The starting design is an 87-residue minibinder that lays its second helix across its target, a bacterial DUF5678 domain-containing protein. Every structure and binding effect described here is a computed prediction, not a measurement.

Target sequence: MTAEERVRILREAKPNSWVAFSGDESKVLAYGETYSDAIKAAEKLGESDPVMVKVPDNWSSRVFNHSH

Starting design: SYEELQEARAAKLIRKYREKVKALRAILADIKASGGPSRAQLEKFTANYIDLDIFIQRFGMKHGKKHPKVLASMRNTLAAILRSFLQ

Computed backbone of the complex, before any changes:
């Protein structure tokens, strides 16, 4: 999974929700309204150290403050 | 121990951070060499910048309190890459 694919997944997800990726960032394991929901779902799939990301609610102000 | 586990996890993230920096710098070098950016290069740089910024935020949440100088270095490196891109 490329950085472009990870960012696209986050842009398409619900703002302020959580995404759990595999520890090596190679695939999406779970989505959740809360950190707890997402991490529990990822752990049930066998991932002991998931990458937990809170989906940004404003991409231009949270990443870098410029228009592209 | 818990402490040893957390230090091993921090070290693993620092190695991953370095890989992401290398990838982002390579994209910037290609842009500079081509006299760009093309639209495709701009999209690639932007996505890799966002991915690295999110990664730095993750490191800060998990390890920033025990590694404040490392976190500051990560933030400063990302800012310097962006400044070089905008020149």
């Amino acid at each position: 999974m490329t950085a472009e694919e990870r960012v696209r997944i986050l842009r398409e997800a619900k703002p302020n929700s959580w995404v759990a990726f595999s520890g090596d960032e190679s695939k999406v394991l779970a989505y959740g309204e809360t950190y707890s929901d997402a991490i529990k779902a990822a752990e049930k799939l066998g991932e002991s150290d998931p990458v937990m990301v809170k989906v940004p609610d404003n991409w231009s102000s949270r990443v870098f403050n410029h228009s592209h | 121990s818990y402490e040893e586990l957390q230090e091993a996890r921090a070290a693993k993230l620092i190695r991953k951070y370095r890989e992401k920096v290398k990838a982002l710098r390579a994209i910037l070098a290609d842009i500079k060499a081509s006299g760009g950016p093309s639209r495709a290069q701009l999209e690639k740089f932007t996505a890799n910048y966002i991915d690295l910024d999110i990664f730095i935020q993750r490191f800060g949440m998990k390890h920033g309190k025990k590694h404040p100088k490392v976190l500051a270095s990560m933030r400063n490196t990302l800012a310097a890459i962006l400044r070089s891109f905008l020149q």

Along binder helix 2, A47, Y49, I50, I54 and R58 meet a largely hydrophobic surface that includes target V7, V51, V53, W59 and V63, while the binder's D51 forms a salt bridge with target R6. From helix 1, binder K16 and K20 pair with target E25. This design is the first baseline. Each trial edits the baseline binder, and only an improvement replaces it.

Q: Binder K16 pairs with target E25 and hydrogen-bonds to the backbone of target D24, while binder A47 rests on target E4 and V7. Does K16R/A47F improve predicted binding?

A: No, it is a large regression. The arginine bonds to the backbone of target G23 and D24 but lacks the E25 salt bridge, and the phenylalanine meets target E4 and R8, leaving V7. The lost charge pair or an awkwardly placed ring could be responsible. Neither edit is kept.

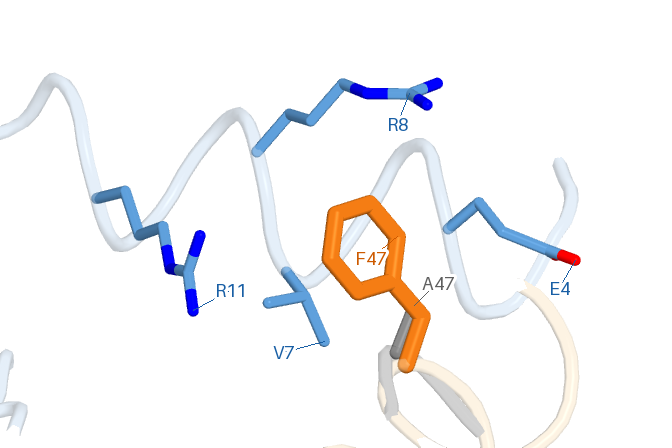
A47F is shown with the old side chain in gray, the new one in orange, and target E4, V7, R8 and R11 in blue. Throughout, dashed lines are the polar contacts of just the one model drawn; the text goes by what most predictions agree on, which may be fewer bonds.

Q: Binder I54 lies against V53 on a target strand. Could you tell me whether I54W is expected to make this a weaker binder?

A: Yes, a weaker one in the prediction. Tryptophan keeps target V53 and adds L10 and W59, so the contacts alone do not explain the loss. Its double ring may be too bulky to settle comfortably among them.

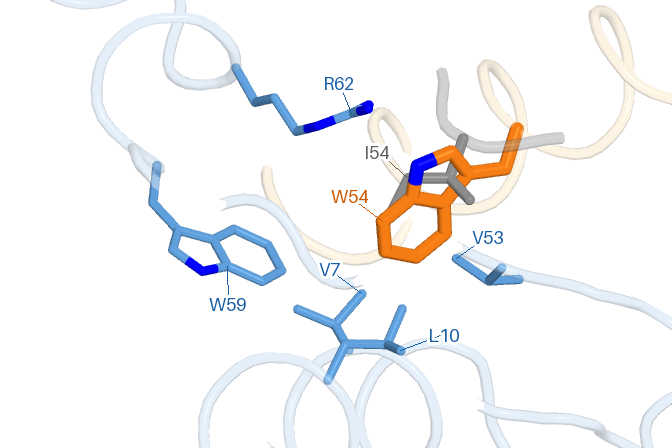
I54W is shown among target V7, L10, V53, W59 and R62.

Q: Binder Y49 touches target V63, and binder D51 pairs with target R6 while lying near the like-charged target E25. Is modelled binding worse after Y49F/D51N than in the baseline?

A: Yes, far worse. The phenylalanine shifts to target F64, and the asparagine holds target R6 with only a hydrogen bond. Losing the salt bridge plausibly costs more than removing the repulsion gains, though the two edits are not separated.

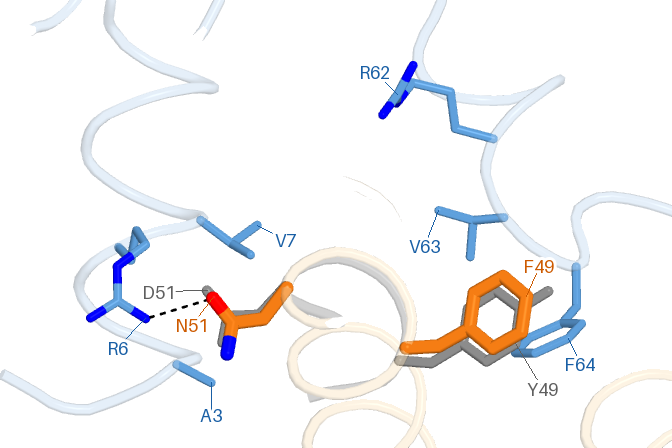
Y49F/D51N appears beside target A3, R6, V63 and F64.

Q: A47K/Y49A replaces the alanine against target E4 and V7 and the tyrosine against target V63. Does it represent a predicted improvement?

A: No, binding is computed to be neither better nor worse, so the baseline stays. The lysine keeps both of alanine's partners, the new alanine only grazes target V63, and binder K44 reaches target E4. Unless the edits offset each other, the tyrosine ring seems dispensable and position 47 can accommodate a flexible chain.

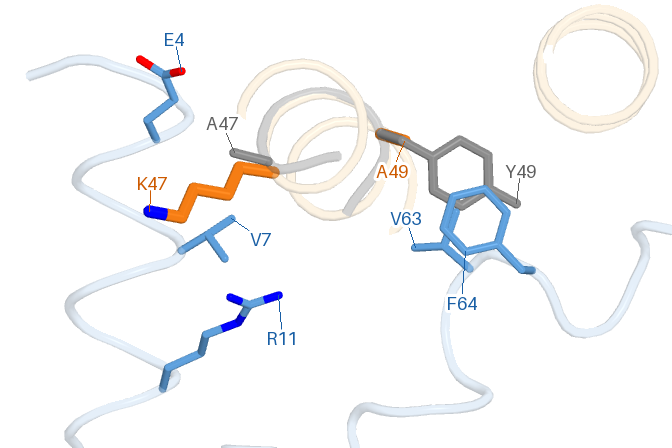
A47K/Y49A is drawn with target E4, V7, V63 and F64.

Q: On binder helix 3, L82 leans on target H66. Might L82K weaken predicted binding?

A: It comes out no weaker, just about equivalent, and is not kept. The lysine lies against target F64, while binder L42 takes up the contact with target H66. This edge of the interface appears able to trade contacts at little cost.

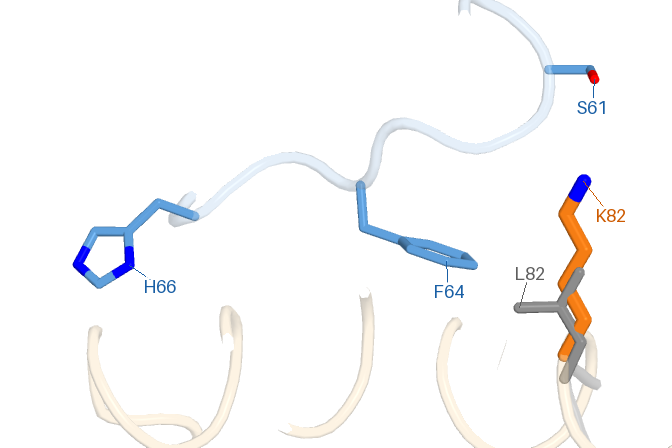
L82K is shown near target S61, F64 and H66.

Q: R9, on binder helix 1, has no consistent contact with the target. Is the design expected to bind worse than the baseline after R9I?

A: Yes, it is predicted to bind worse. Isoleucine finds no regular partner either, so direct contacts offer no explanation. One possibility is that the arginine supplies a longer-range attraction to target D49.

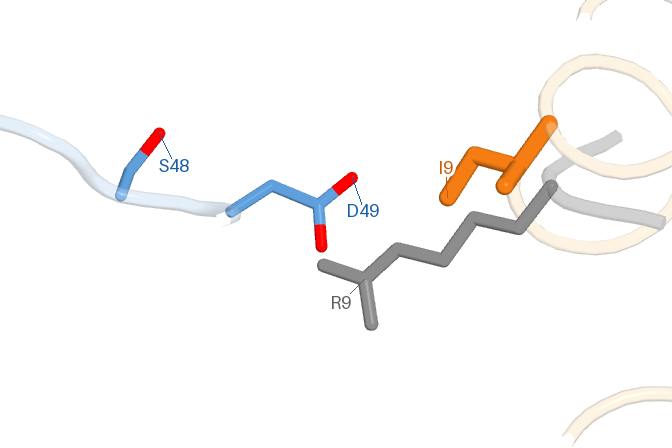
R9I appears with target S48 and D49.

Q: A47V changes only the alanine that sits against E4 and V7 on a target helix. Does it improve modelled binding?

A: No, it is a large step backward. Valine retains both contacts and adds target A3, and binder E43 gains a salt bridge with target R11. Since lysine seems tolerated here, size alone is an unlikely cause. Valine branches right beside the backbone, where it may be unable to bend away from the opposing helix.

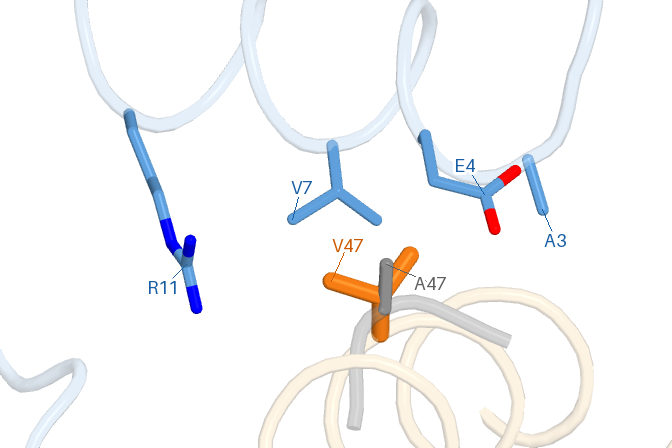
A47V is drawn against target A3, E4, V7 and R11.

Q: Binder D51 pairs with target R6, and binder R58 lies along target V51. Would D51G/R58E make a weaker binder in the prediction?

A: Yes, a far weaker one. The model cannot place this variant reliably on the target, so no new contacts can be described. Glycine removes a charged partner and tends to loosen helices, while glutamate brings negative charge toward an already acidic region. Either could contribute.

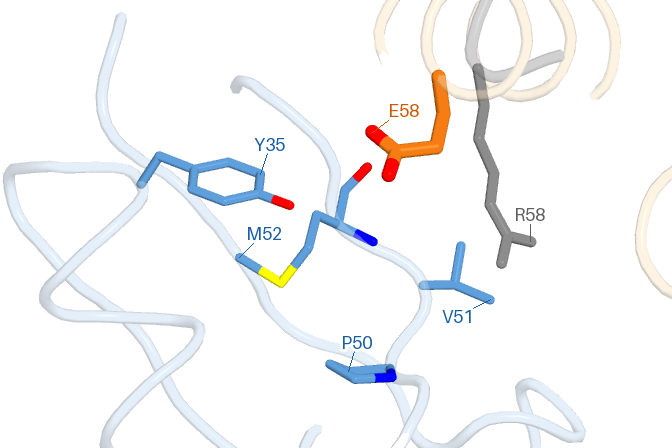
R58E is shown with target Y35, P50, V51 and M52.

Q: Y49F/D51E alters the tyrosine on target V63 and the aspartate that meets target A3 and R6. Is computed binding worse than the baseline's?

A: Yes, much worse. The phenylalanine still touches target V63, and the glutamate keeps the salt bridge while pressing against target A3, R6 and V7. Charge may not be enough, with the longer acid crowding the target helix. However, Y49F accompanies both this edit and D51N, so its share remains unknown.

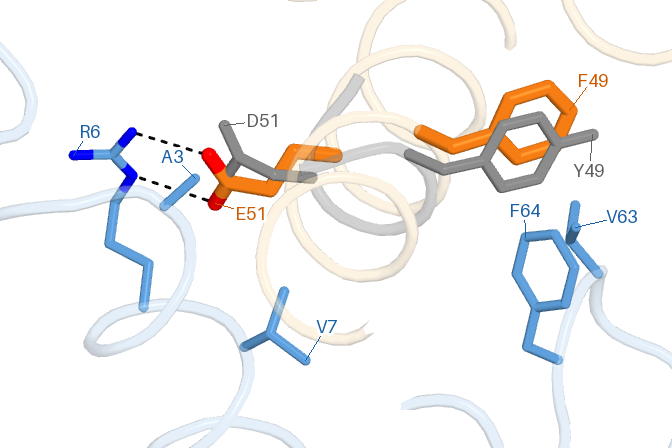
Y49F/D51E appears among target A3, R6, V7, V63 and F64.

Q: Binder A47 contacts target E4 and V7, and its neighbor N48 just brushes target A3 and E4. Is A47Y/N48Y an improvement in predicted binding?

A: No, a large regression. The tyrosines meet the same target residues, more closely in the case of position 48. Two rigid rings may hold the helices apart, although neither edit can be blamed individually.

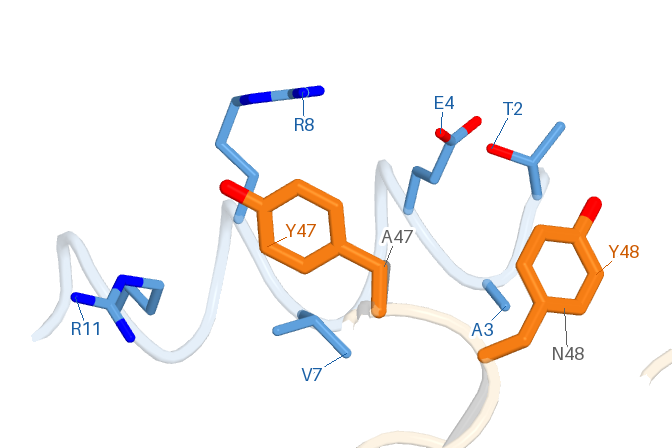
A47Y/N48Y is drawn beside target A3, E4, V7 and R8.

Q: I54F replaces the isoleucine resting on target V53. I wonder, does it weaken modelled binding?

A: Predicted binding is stronger, in fact, and I54F joins the baseline. The ring reaches target L10, V53, P56, W59 and R62. Elsewhere, binder F45 meets target F64 and binder R58 pairs with target E25. Phenylalanine probably fills this mostly hydrophobic pocket better than isoleucine does, without the bulk of tryptophan.

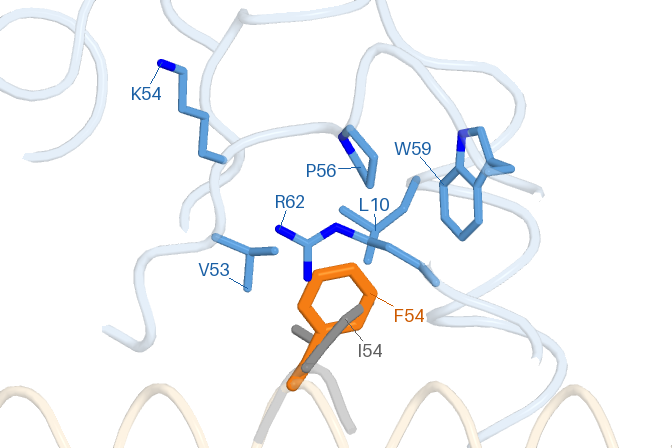
I54F is shown among target L10, V53, P56, W59 and R62.

Q: Farther along helix 2, binder K62 forms a salt bridge with target D49. Is the design predicted to bind worse after K62E than the new baseline does?

A: Yes, the prediction is worse. The glutamate has no lasting target contact, and binder R58 loses its pairing with target E25, although binder D53 gains one with target R62. Turning an attraction to target D49 into a repulsion is the likely cost.

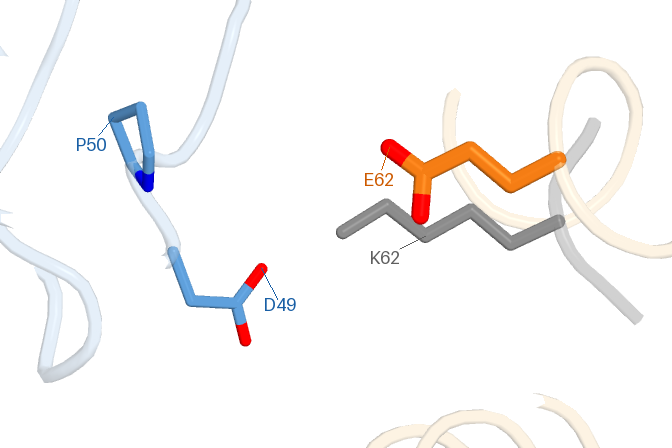
K62E appears near target D49 and P50.

Q: In the baseline, binder F55 makes only glancing contact with target E25. Does F55K improve computed binding?

A: No, it falls sharply. The lysine forms a salt bridge with target E25, but binder K20 and R58 both lose theirs, with the arginine turning to target D49. The added charge seems to displace existing partners, and removing the ring may also disturb local packing.

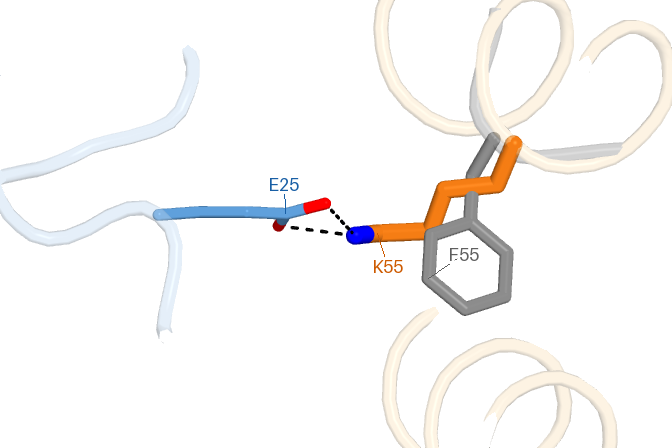
F55K is drawn with target E25.

Q: Binder R9 now lies against target D49, and binder A47 remains on target E4 and V7. Can you say whether R9K/A47L is expected to weaken binding?

A: Yes, it gives a weaker predicted binder. The lysine scarcely reaches target D49, while the leucine adds target R8 and binder N48 hydrogen-bonds to target E4. A looser hold on the acid, a branched chain between the helices, or both could explain the decline.

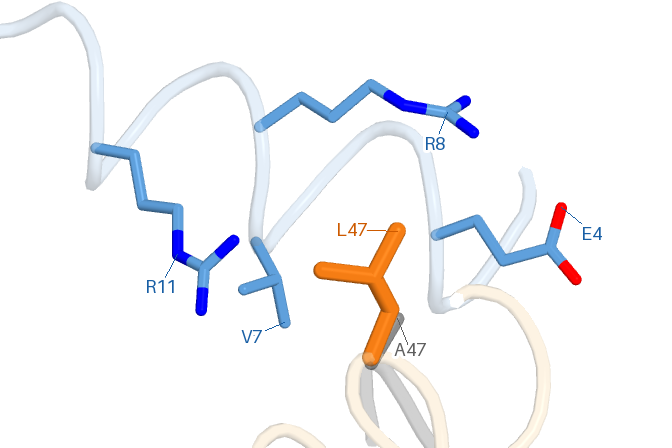
A47L is shown beside target E4, V7, R8 and R11.

Q: T46, on binder helix 2, lightly touches target F64. Is modelled binding worse after T46S than in the baseline?

A: No, it is about the same, and the edit is not carried forward. Serine sits more closely against target F64, and the threonine's extra methyl group appears to matter little.

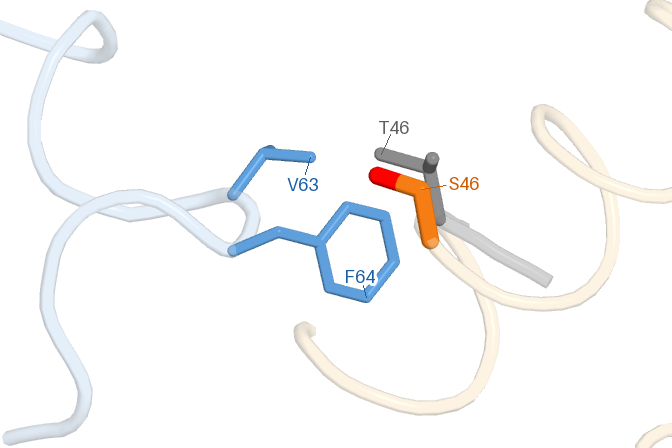
T46S appears with target V63 and F64.

Q: Binder K16 hydrogen-bonds to the backbone of target D24, while binder R58 pairs with target E25 and rests on target V51. Does K16M/R58H represent an improvement in predicted binding?

A: Yes, a large one, and both edits are kept. The methionine lies across target D24 and E25. The histidine contacts target V51 and M52 and hydrogen-bonds to the latter's backbone. Binder F55 settles onto target E25 and V51, and binder M61 reaches target W18. Some contacts go, including the salt bridge from binder K62 to target D49. A closer fit along the target strand probably outweighs these losses, but neither edit can be credited alone.

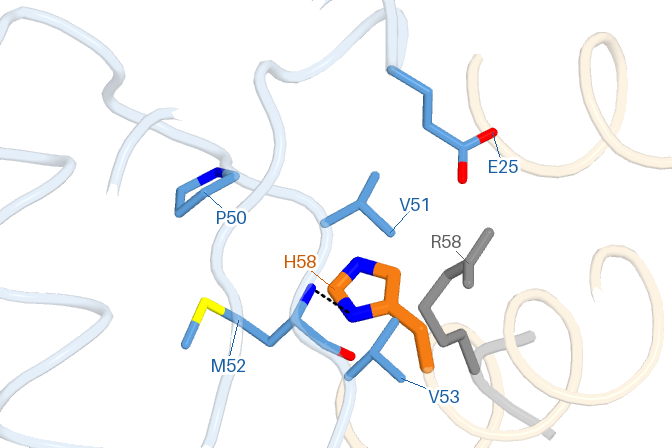
R58H is drawn with target E25, P50, V51, M52 and V53.

The best design overall is K16M/I54F/R58H, which has a confidently modelled interface and is predicted to bind far better than the start.

Final sequence: SYEELQEARAAKLIRMYREKVKALRAILADIKASGGPSRAQLEKFTANYIDLDFFIQHFGMKHGKKHPKVLASMRNTLAAILRSFLQ

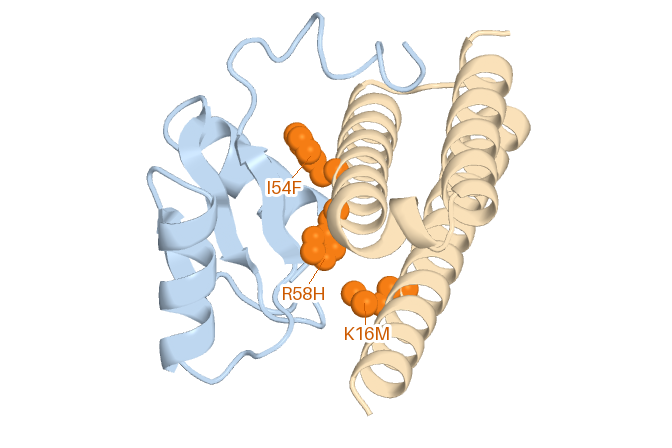
The whole final complex shows the target in pale blue and the binder in pale orange, with side chains that differ from the start as orange spheres.

Q: What does this target want from a binder?

A: The predictions favor a closely fitted helix 2. Its clearest preference is phenylalanine at binder position 54, among target L10, V53, P56 and W59, where both isoleucine and tryptophan fare worse. Histidine at 58, bonding to the target strand's backbone, is favored together with methionine at 16 on helix 1. Binder I50, F55 and M61 supply further nonpolar packing.

Around that core, the best model pairs binder D51 with target R6, binder K20 with target E25, and binder R9 with target D49, while binder K62 hydrogen-bonds to target Y35. Aspartate looks safest at 51, though its replacements all come with a second edit. Binder positions 46 and 82, and perhaps 49, appear more forgiving.

The predictions argue against glutamate at binder position 62, lysine at 55 and isoleucine at 9. At 47 they favor alanine, seem to allow a flexible lysine, and disfavor every variant tried with a branched or aromatic side chain. Extra contacts appear to help only when the side chain also suits the space available.